Biochemist: The target is the regulatory protein RecX from the Microgenomates group, possibly just one domain of it: MNSTHELLLVDAYRLLSRRPQSEKELRTKFQQYGYKKKIEDLLDNINYVVEQLKKEEYIDDKKFADWYVSQRQDFRPRSKRRLTVELTQKGISDEIIEIALEGYNEELVLKKLIEKKKEGYSTEELINYLLGQGFPYDLIKTVL

The starting design is a 77-residue minibinder: SSLAELKEIGKTFIEAFNQTIQALAAEEGGNPELEEEIAEQKELLKMRKADLSQHPEDAEAQDLVGQIDEIFKKYFQ

Predicted starting complex, target first:
């Protein structure tokens, strides 16, 4: 393994030790890092390293999507609509997104968000805020 | 190295910035991690603009320079 691949792998292991990465997210960070390090043939070297990481199962977009959805269920309340946009931006396929959201409890997430926000809003303001966050109106009516 | 690679990496940096700034705007109360990412991405955009500017005859390269200029005008002035 050459020193160029070693530089990218060290950066990858550092990133992956903190949290999962999507393939697209990792490719972007490799371009940023490798550009700063003035790596020659950067995109070719990135392709090689990314394919090795995928083969060894260090990156897996299905596992990333499951982790991402779980984080938003537990710590950062998000509507399904907003999660879909965010996962698409991370390069996750529609099929993987659909599977990752199958068990997502959007009603529970909505209730958590309402509890955090109700002190600062009139009812009308709260409904408009929740609609802007991507929650469906029928669900909002059910919870309020 | 190559002009094609230069342009592809430039597109990636612009996309990454736009996604990061959109994510920060969607956060209530701020997000220090995203703010640090924006600062790093700003420097990468400056360096990329300088490299792309060395190719004045390439229309796509100059379009990317223009996009970086608009980012700086909108978010850093």
């Amino acid at each position: 393994m050459n020193s160029t691949h070693e530089l990218l792998l060290v950066d990858a292991y550092r990133l992956l030790s903190r949290r999962p990465q999507s393939e697209k997210e990792l490719r972007t960070k490799f371009q940023q890092y490798g550009y700063k390090k003035k790596i020659e043939d950067l995109l070719d070297n990135i392709n090689y390293v990314v394919e090795q990481l995928k083969k060894e199962e260090y990156i897996d977009d299905k596992k990333f999507a499951d982790w991402y959805v779980s984080q938003r269920q537990d710590f950062r309340p998000r509507s399904k609509r907003r999660l879909t946009v965010e996962l698409t931006q991370k390069g996750i396929s529609d099929e993987i997104i659909e599977i990752a959201l199958e068990g997502y409890n959007e009603e529970l997430v909505l209730k958590k968000l309402i509890e955090k926000k109700k002190e600062g809003y009139s009812t009308e303001e709260l409904i408009n805020y929740l609609l802007g966050q991507g929650f469906p109106y029928d669900l909002i009516k059910t919870v309020l | 190295s190559s002009l094609a690679e230069l342009k592809e990496i430039g597109k990636t940096f612009i996309e990454a910035f736009n996604q990061t700034i959109q994510a920060l705007a969607a956060e209530e109360g701020g997000n220090p991690e995203l703010e640090e990412e924006i600062a790093e991405q700003k420097e990468l955009l400056k360096m990329r603009k300088a490299d792309l500017s060395q190719h004045p005859e390439d229309a796509e390269a100059q379009d990317l320079v223009g996009q970086i200029d608009e980012i700086f005008k909108k978010y850093f002035q």

Where do they meet?

Structural biologist: All structures and binding effects here are computed, not measured. The binder's first helix runs past the target's Leu43, Gln31, Thr28, Lys24 and Gln89. Its second helix lies against target Gln32, Tyr35 and Lys36, and the loop between them reaches target Arg76, Arg78, Lys117 and Tyr129.

Biochemist: The first mutant has F13Y and L44M. Binder Phe13 rests against target Gln31, Gln32 and Tyr35, and binder Leu44 against Gln32, Tyr35 and Lys36. Is this bad news for binding?

Structural biologist: Yes, predicted binding is far worse, so the starting design remains the current lead. The mutant cannot be placed reliably. An added hydroxyl or a more flexible chain might disturb this shared patch, but the two effects can't be separated.

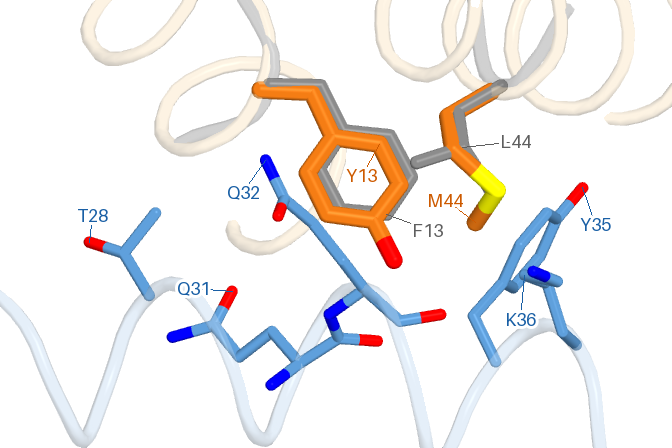
L44M and F13Y, laid onto the earlier pose near target Gln31, Gln32 and Tyr35, with old side chains gray, new ones orange and target residues blue. These views use one predicted model apiece and draw its polar contacts as dashes; only those that persist from model to model count as bonds in the text.

Biochemist: Next are F13H and R48F. Arg48, in the binder's second helix, touches target Tyr35 and hydrogen-bonds to it through the backbone. Is binding tightened or loosened?

Structural biologist: Tightened, by the look of the prediction, and both edits enter the current lead. His13 touches target Thr28, Gln31 and Gln32 and hydrogen-bonds to Gln31, which binder Thr12 lets go. Phe48 lies against Tyr35, as binder Leu6 now does, and binder Glu33 pairs with target Arg19. Either the polar ring at 13 or the hydrophobic one at 48 could be helping.

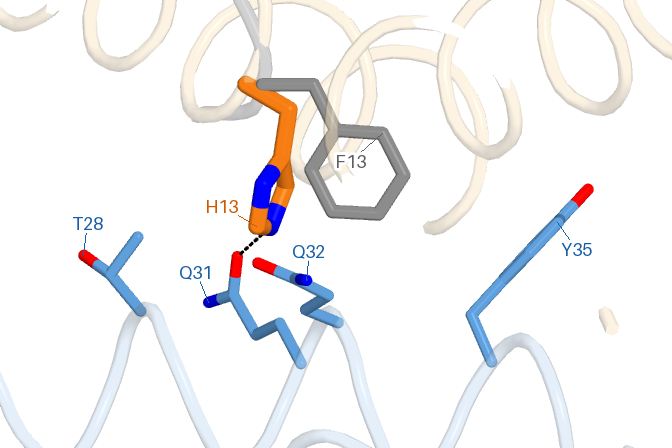
F13H beside target Thr28, Gln31, Gln32 and Tyr35.

Biochemist: Take E8R with L44N. Binder Glu8 leans on target Leu43, and Leu44 on target Gln32 and Tyr35. Should this bind worse than the current lead?

Structural biologist: Yes, far worse in the prediction, and no convincing complex emerges. Asparagine offers less hydrophobic surface than leucine, while arginine reverses a charge; either might be responsible.

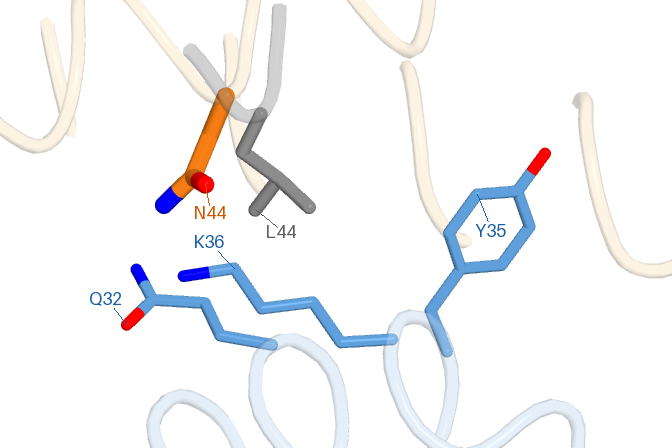
L44N near target Gln32, Tyr35 and Lys36.

Biochemist: What about I9E and D51S? Binder Ile9 sits against target Gln31 and Leu43, and binder Asp51 hydrogen-bonds to target Tyr35. Bad news?

Structural biologist: Yes, computed binding is much poorer, and the binder's position is uncertain. A charge beside leucine is plausibly costly, but serine may also be too short to replace the aspartate.

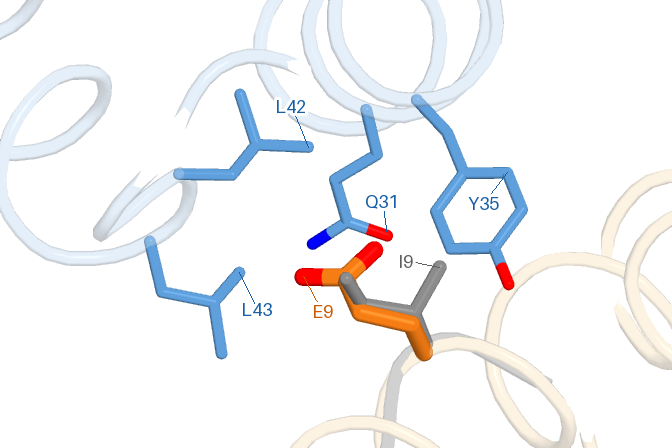
I9E, laid onto the earlier pose, near target Gln31, Tyr35 and Leu43.

Biochemist: Now E28R and E40I. Glu28, in the binder's loop, forms a salt bridge with target Lys117 and a hydrogen bond with Tyr129. Binder Glu40 hydrogen-bonds to target Gln32. Tighter or looser?

Structural biologist: Much looser, as modelled. Arg28 trades those partners for a hydrogen bond to target Tyr121, and Ile40 only grazes Gln32. Lys117 would probably repel arginine, though the lost bond at 40 may matter too.

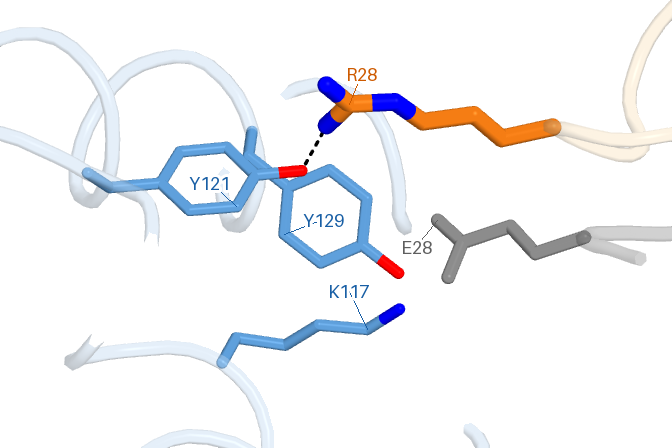
E28R with target Lys117, Tyr121 and Tyr129.

Biochemist: I9V alone shortens the binder side chain that meets target Gln31 and Leu43. Should it bind worse?

Structural biologist: Yes, it is expected to. Val9 keeps both neighbours, but binder Leu44 loses touch with target Tyr35. With one carbon fewer, valine probably fills the space less well.

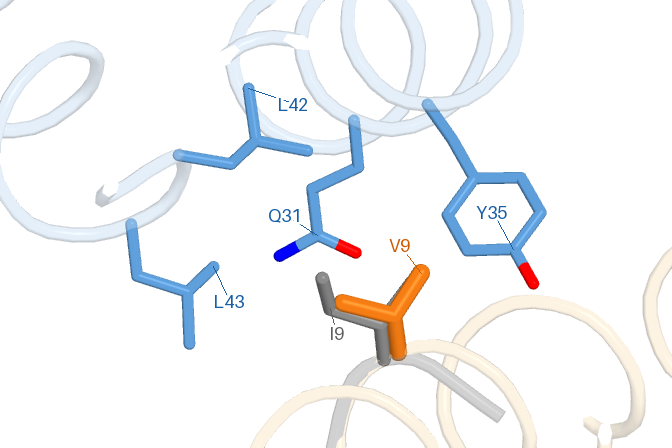
I9V among target Gln31, Tyr35, Leu42 and Leu43.

Biochemist: Then A16F and E33D. Binder Ala16 hardly reaches target Thr28, and binder Glu33 has its salt bridge to target Arg19. Is that bad news?

Structural biologist: Neither good nor bad in the prediction, so the current lead stands. Phe16 settles against Thr28, while the shorter Asp33 finds no lasting partner. A gain and a loss may cancel, or neither may matter much.

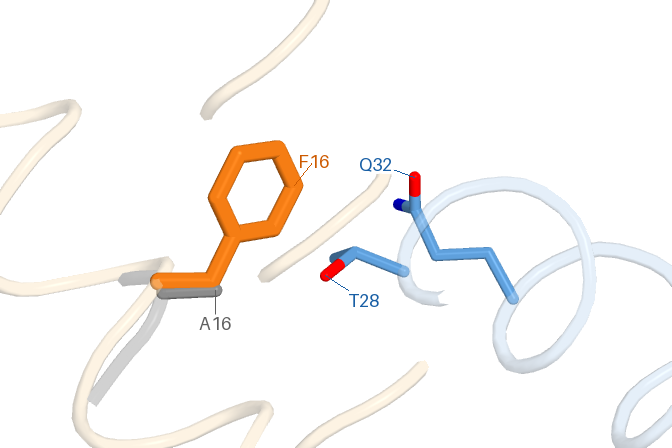
A16F near target Thr28 and Gln32.

Biochemist: Ala26, at the end of the binder's first helix, just brushes target Arg82. Does A26Y tighten or loosen binding?

Structural biologist: It tightens predicted binding, and this mutant becomes the current lead. Tyr26 lies against target Arg78, Arg82 and Gln133, and hydrogen-bonds to Gln133, including its backbone. Tyrosine seems to suit this polar patch because its ring can rest along long side chains while its hydroxyl finds partners.

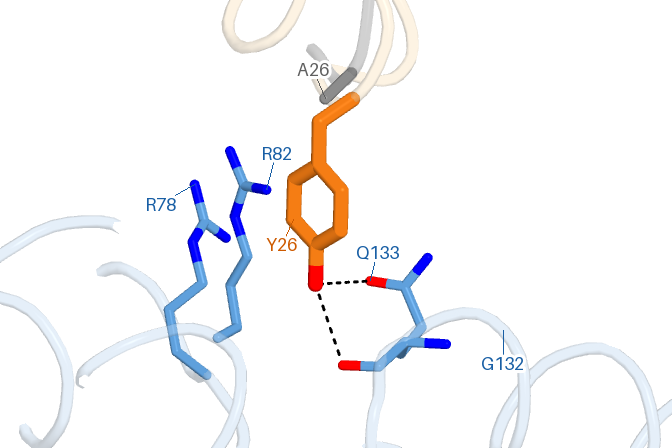
A26Y with target Arg78, Arg82, Gly132 and Gln133.

Biochemist: Consider E27T with F48H. Glu27, in the binder's loop, forms salt bridges with target Arg76 and Arg78, and binder Phe48 covers target Tyr35. Should this bind worse?

Structural biologist: Yes, far worse by computation. Thr27 has no steady contact, while His48 stays on Tyr35 and adds a backbone hydrogen bond. The binder shifts, taking His13 away from target Thr28 and Gln31. Losing the acid beside the arginines is a plausible cause, but it isn't isolated.

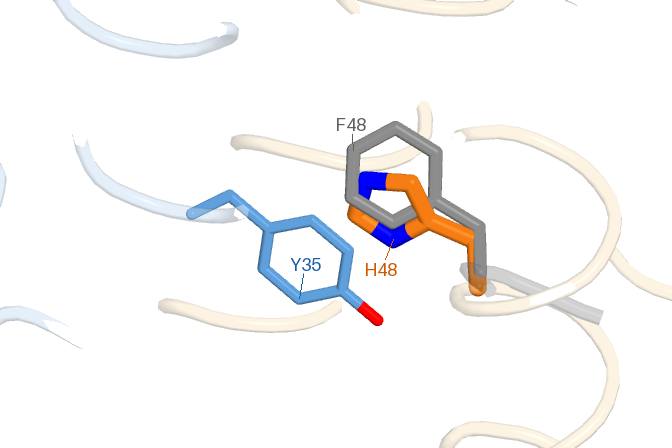
F48H beside target Tyr35.

Biochemist: E40A and M47H both change the binder's second helix. Glu40 hydrogen-bonds to target Gln32, and Met47 lies along target Tyr35 and Lys36. Bad news?

Structural biologist: Yes, predicted binding is worse. Ala40 scarcely meets Gln32, and His47 scarcely meets Tyr35. Both replacements are shorter, so lost reach at either position could explain it.

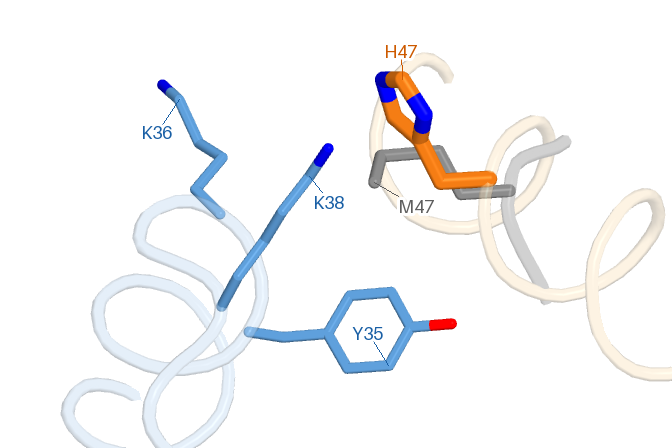
M47H near target Tyr35, Lys36 and Lys38.

Biochemist: Binder Leu6 touches target Tyr35. With L6F, is binding tightened or loosened?

Structural biologist: Loosened, the prediction suggests. Phe6 still touches Tyr35, but distant binder Tyr26 loses its contact with target Arg78 and its hydrogen bonds to Gln133. The bulkier ring may nudge the helix, though the local contacts don't explain the result.

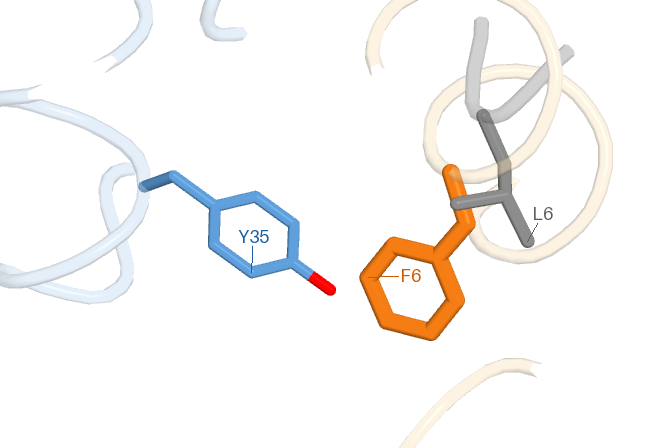
L6F beside target Tyr35.

Biochemist: Next, E27D and L44Y. Binder Glu27 pairs with target Arg76 and Arg78, and Leu44 meets target Gln32 and Tyr35. Should this fall behind the current lead?

Structural biologist: No, predicted binding is about the same, and the edits aren't kept. The binder shifts: Asp27 pairs with target Arg82, and Tyr44 touches only Gln32. Binder Tyr26 loses some contacts, while binder Gln19 and Thr20 gain hydrogen bonds to target Lys24 and Gln89, respectively. With several arginines nearby, a shorter acid can apparently still find a partner.

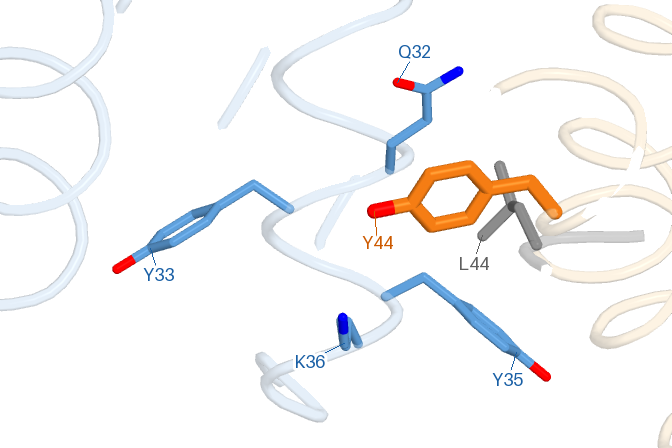
L44Y near target Gln32, Tyr33, Tyr35 and Lys36.

Biochemist: Back to binder Ile9, against target Gln31 and Leu43. Is I9L bad news?

Structural biologist: No, it's neutral in the prediction, so Ile9 stays. Leu9 holds both neighbours and adds target Tyr35, while binder Tyr26 loses its bond to the backbone of target Gln133. Set beside valine, this suggests that hydrophobic bulk matters more here than branching.

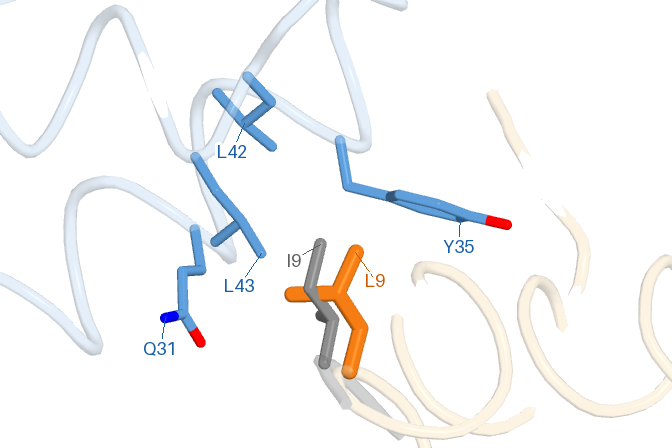
I9L among target Gln31, Tyr35, Leu42 and Leu43.

Biochemist: Now Q19R and D51K. Binder Gln19 rests against target Gln89, and Asp51 hydrogen-bonds to target Tyr35. Tightened or loosened?

Structural biologist: Greatly loosened, as predicted, with no dependable placement for the binder. Both edits add positive charge facing a site rich in lysine and arginine, and lysine cannot accept a hydrogen bond as aspartate does. Neither edit can be singled out.

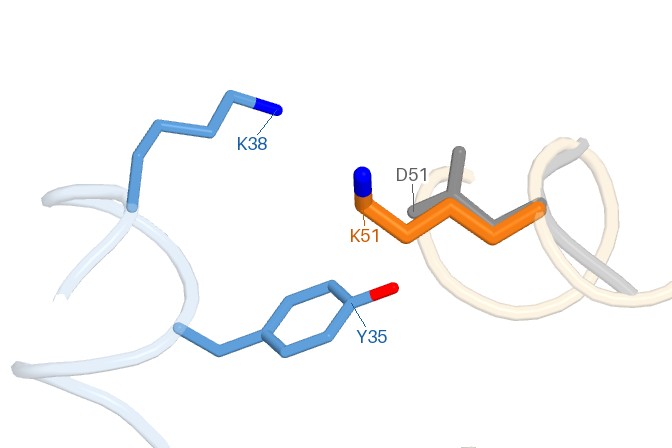
D51K, laid onto the earlier pose, near target Tyr35 and Lys38.

Biochemist: E5R and E15D sit in the binder's first helix. Glu5 touches target Leu43 and hydrogen-bonds to the backbone of Leu42 and Leu43; Glu15 pairs with target Lys24. Should binding be worse?

Structural biologist: Yes, far worse in the model. The binder docks differently, with Arg5 forming a salt bridge to target Glu124 and a hydrogen bond to Asn128, and Asp15 lacking a stable partner. Those new bonds probably reflect the loss of the original arrangement, which either edit could cause.

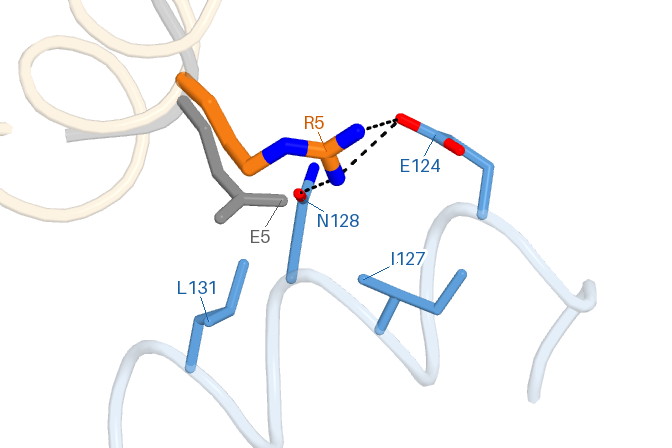
E5R, with the old binder laid onto the new pose, near target Glu124, Ile127, Asn128 and Leu131.

Biochemist: E5Q alone puts an amide in place of the binder acid that meets the backbone of target Leu42 and Leu43. Is that bad news?

Structural biologist: Yes, the predicted loss is large. Gln5 still touches Leu43, but the hydrogen bonds are gone. Those leucines begin a target helix, where exposed backbone NH groups typically favor a carboxylate. Glutamine has the length without the charge, and arginine would suit the spot even less.

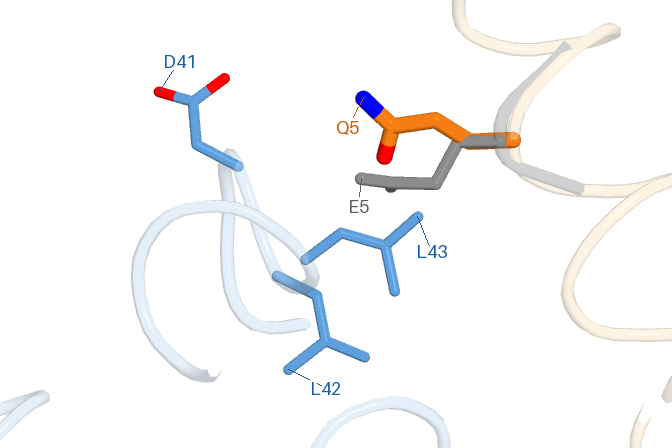
E5Q beside target Asp41, Leu42 and Leu43.

Biochemist: Take H13F with F48M. Binder His13 touches target Thr28, Gln31 and Gln32 and hydrogen-bonds to Gln31, while Phe48 lies on target Tyr35. Tighter or looser?

Structural biologist: Tighter, the prediction indicates, and both edits join the current lead. Phe13 spans Gln31, Gln32 and Tyr35, and Met48 touches Tyr35 with a backbone hydrogen bond as well. Binder Thr12 regains Thr28 and its bond to Gln31, and binder Ile9 reaches Tyr35 as Leu6 leaves it. The combination may fit better around that tyrosine. Since Phe13 is the starting residue, the earlier gain need not have come from histidine.

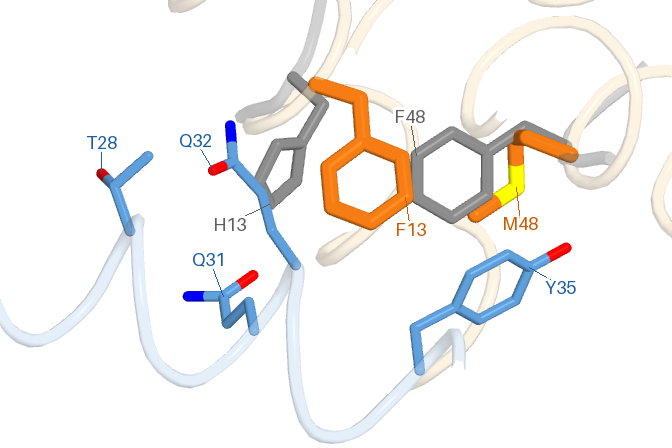
H13F and F48M with target Thr28, Gln31, Gln32 and Tyr35.

Biochemist: What about E28Q and L44K? Binder Glu28 pairs with target Lys117 and hydrogen-bonds to Tyr129, and Leu44 now touches only target Gln32. Should this bind worse?

Structural biologist: Yes, it is predicted to, so neither edit is kept. Gln28 manages only a hydrogen bond to Lys117. Lys44 still meets Gln32, but binder Ile9 slips off target Gln31. The lost salt bridge may be to blame, or the new charge near target Lys36.

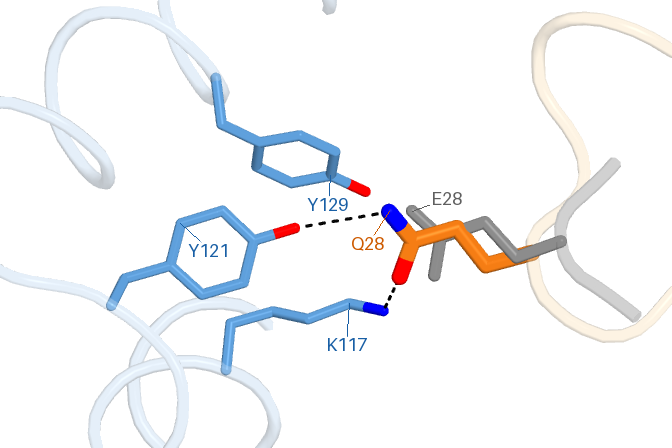
E28Q with target Lys117, Tyr121 and Tyr129.

Biochemist: Which design comes out best overall?

Structural biologist: The current lead, which differs from the start only by A26Y and R48M. Its interface is modelled with confidence, and its predicted binding is far better than the starting design's.

Its sequence is: SSLAELKEIGKTFIEAFNQTIQALAYEEGGNPELEEEIAEQKELLKMMKADLSQHPEDAEAQDLVGQIDEIFKKYFQ

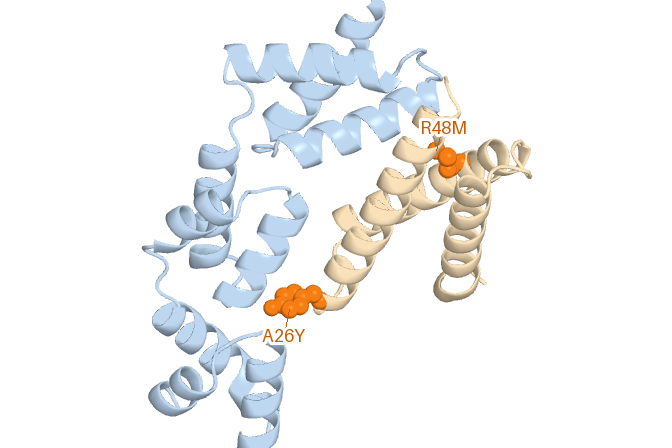
The final complex, with the target pale blue, the binder pale orange and the side chains that differ from the start as orange spheres.

Biochemist: So what does this target want from a binder?

Structural biologist: The predictions favor hydrophobic side chains around target Tyr35, Gln31 and Gln32: isoleucine or leucine at binder position 9, with Phe13, Leu44, Met47 and Met48 in the best combination. Binder Thr12 and Asp51 add hydrogen bonds to Gln31 and Tyr35. Single edits give the clearest support to binder Glu5, against the backbone of target Leu42 and Leu43, and binder Tyr26, against target Arg78, Arg82 and Gln133.

They also favor acids facing the target's basic residues: binder Glu27 toward Arg76 and Arg78, Glu28 toward Lys117 and Glu15 toward Lys24, although that evidence comes from paired edits. They argue against removing the charge at binder position 5, shrinking 9 or putting phenylalanine at 6. Adding positive charge also looks risky, since every mutant that gains an arginine or lysine, always alongside another edit, is predicted to bind worse.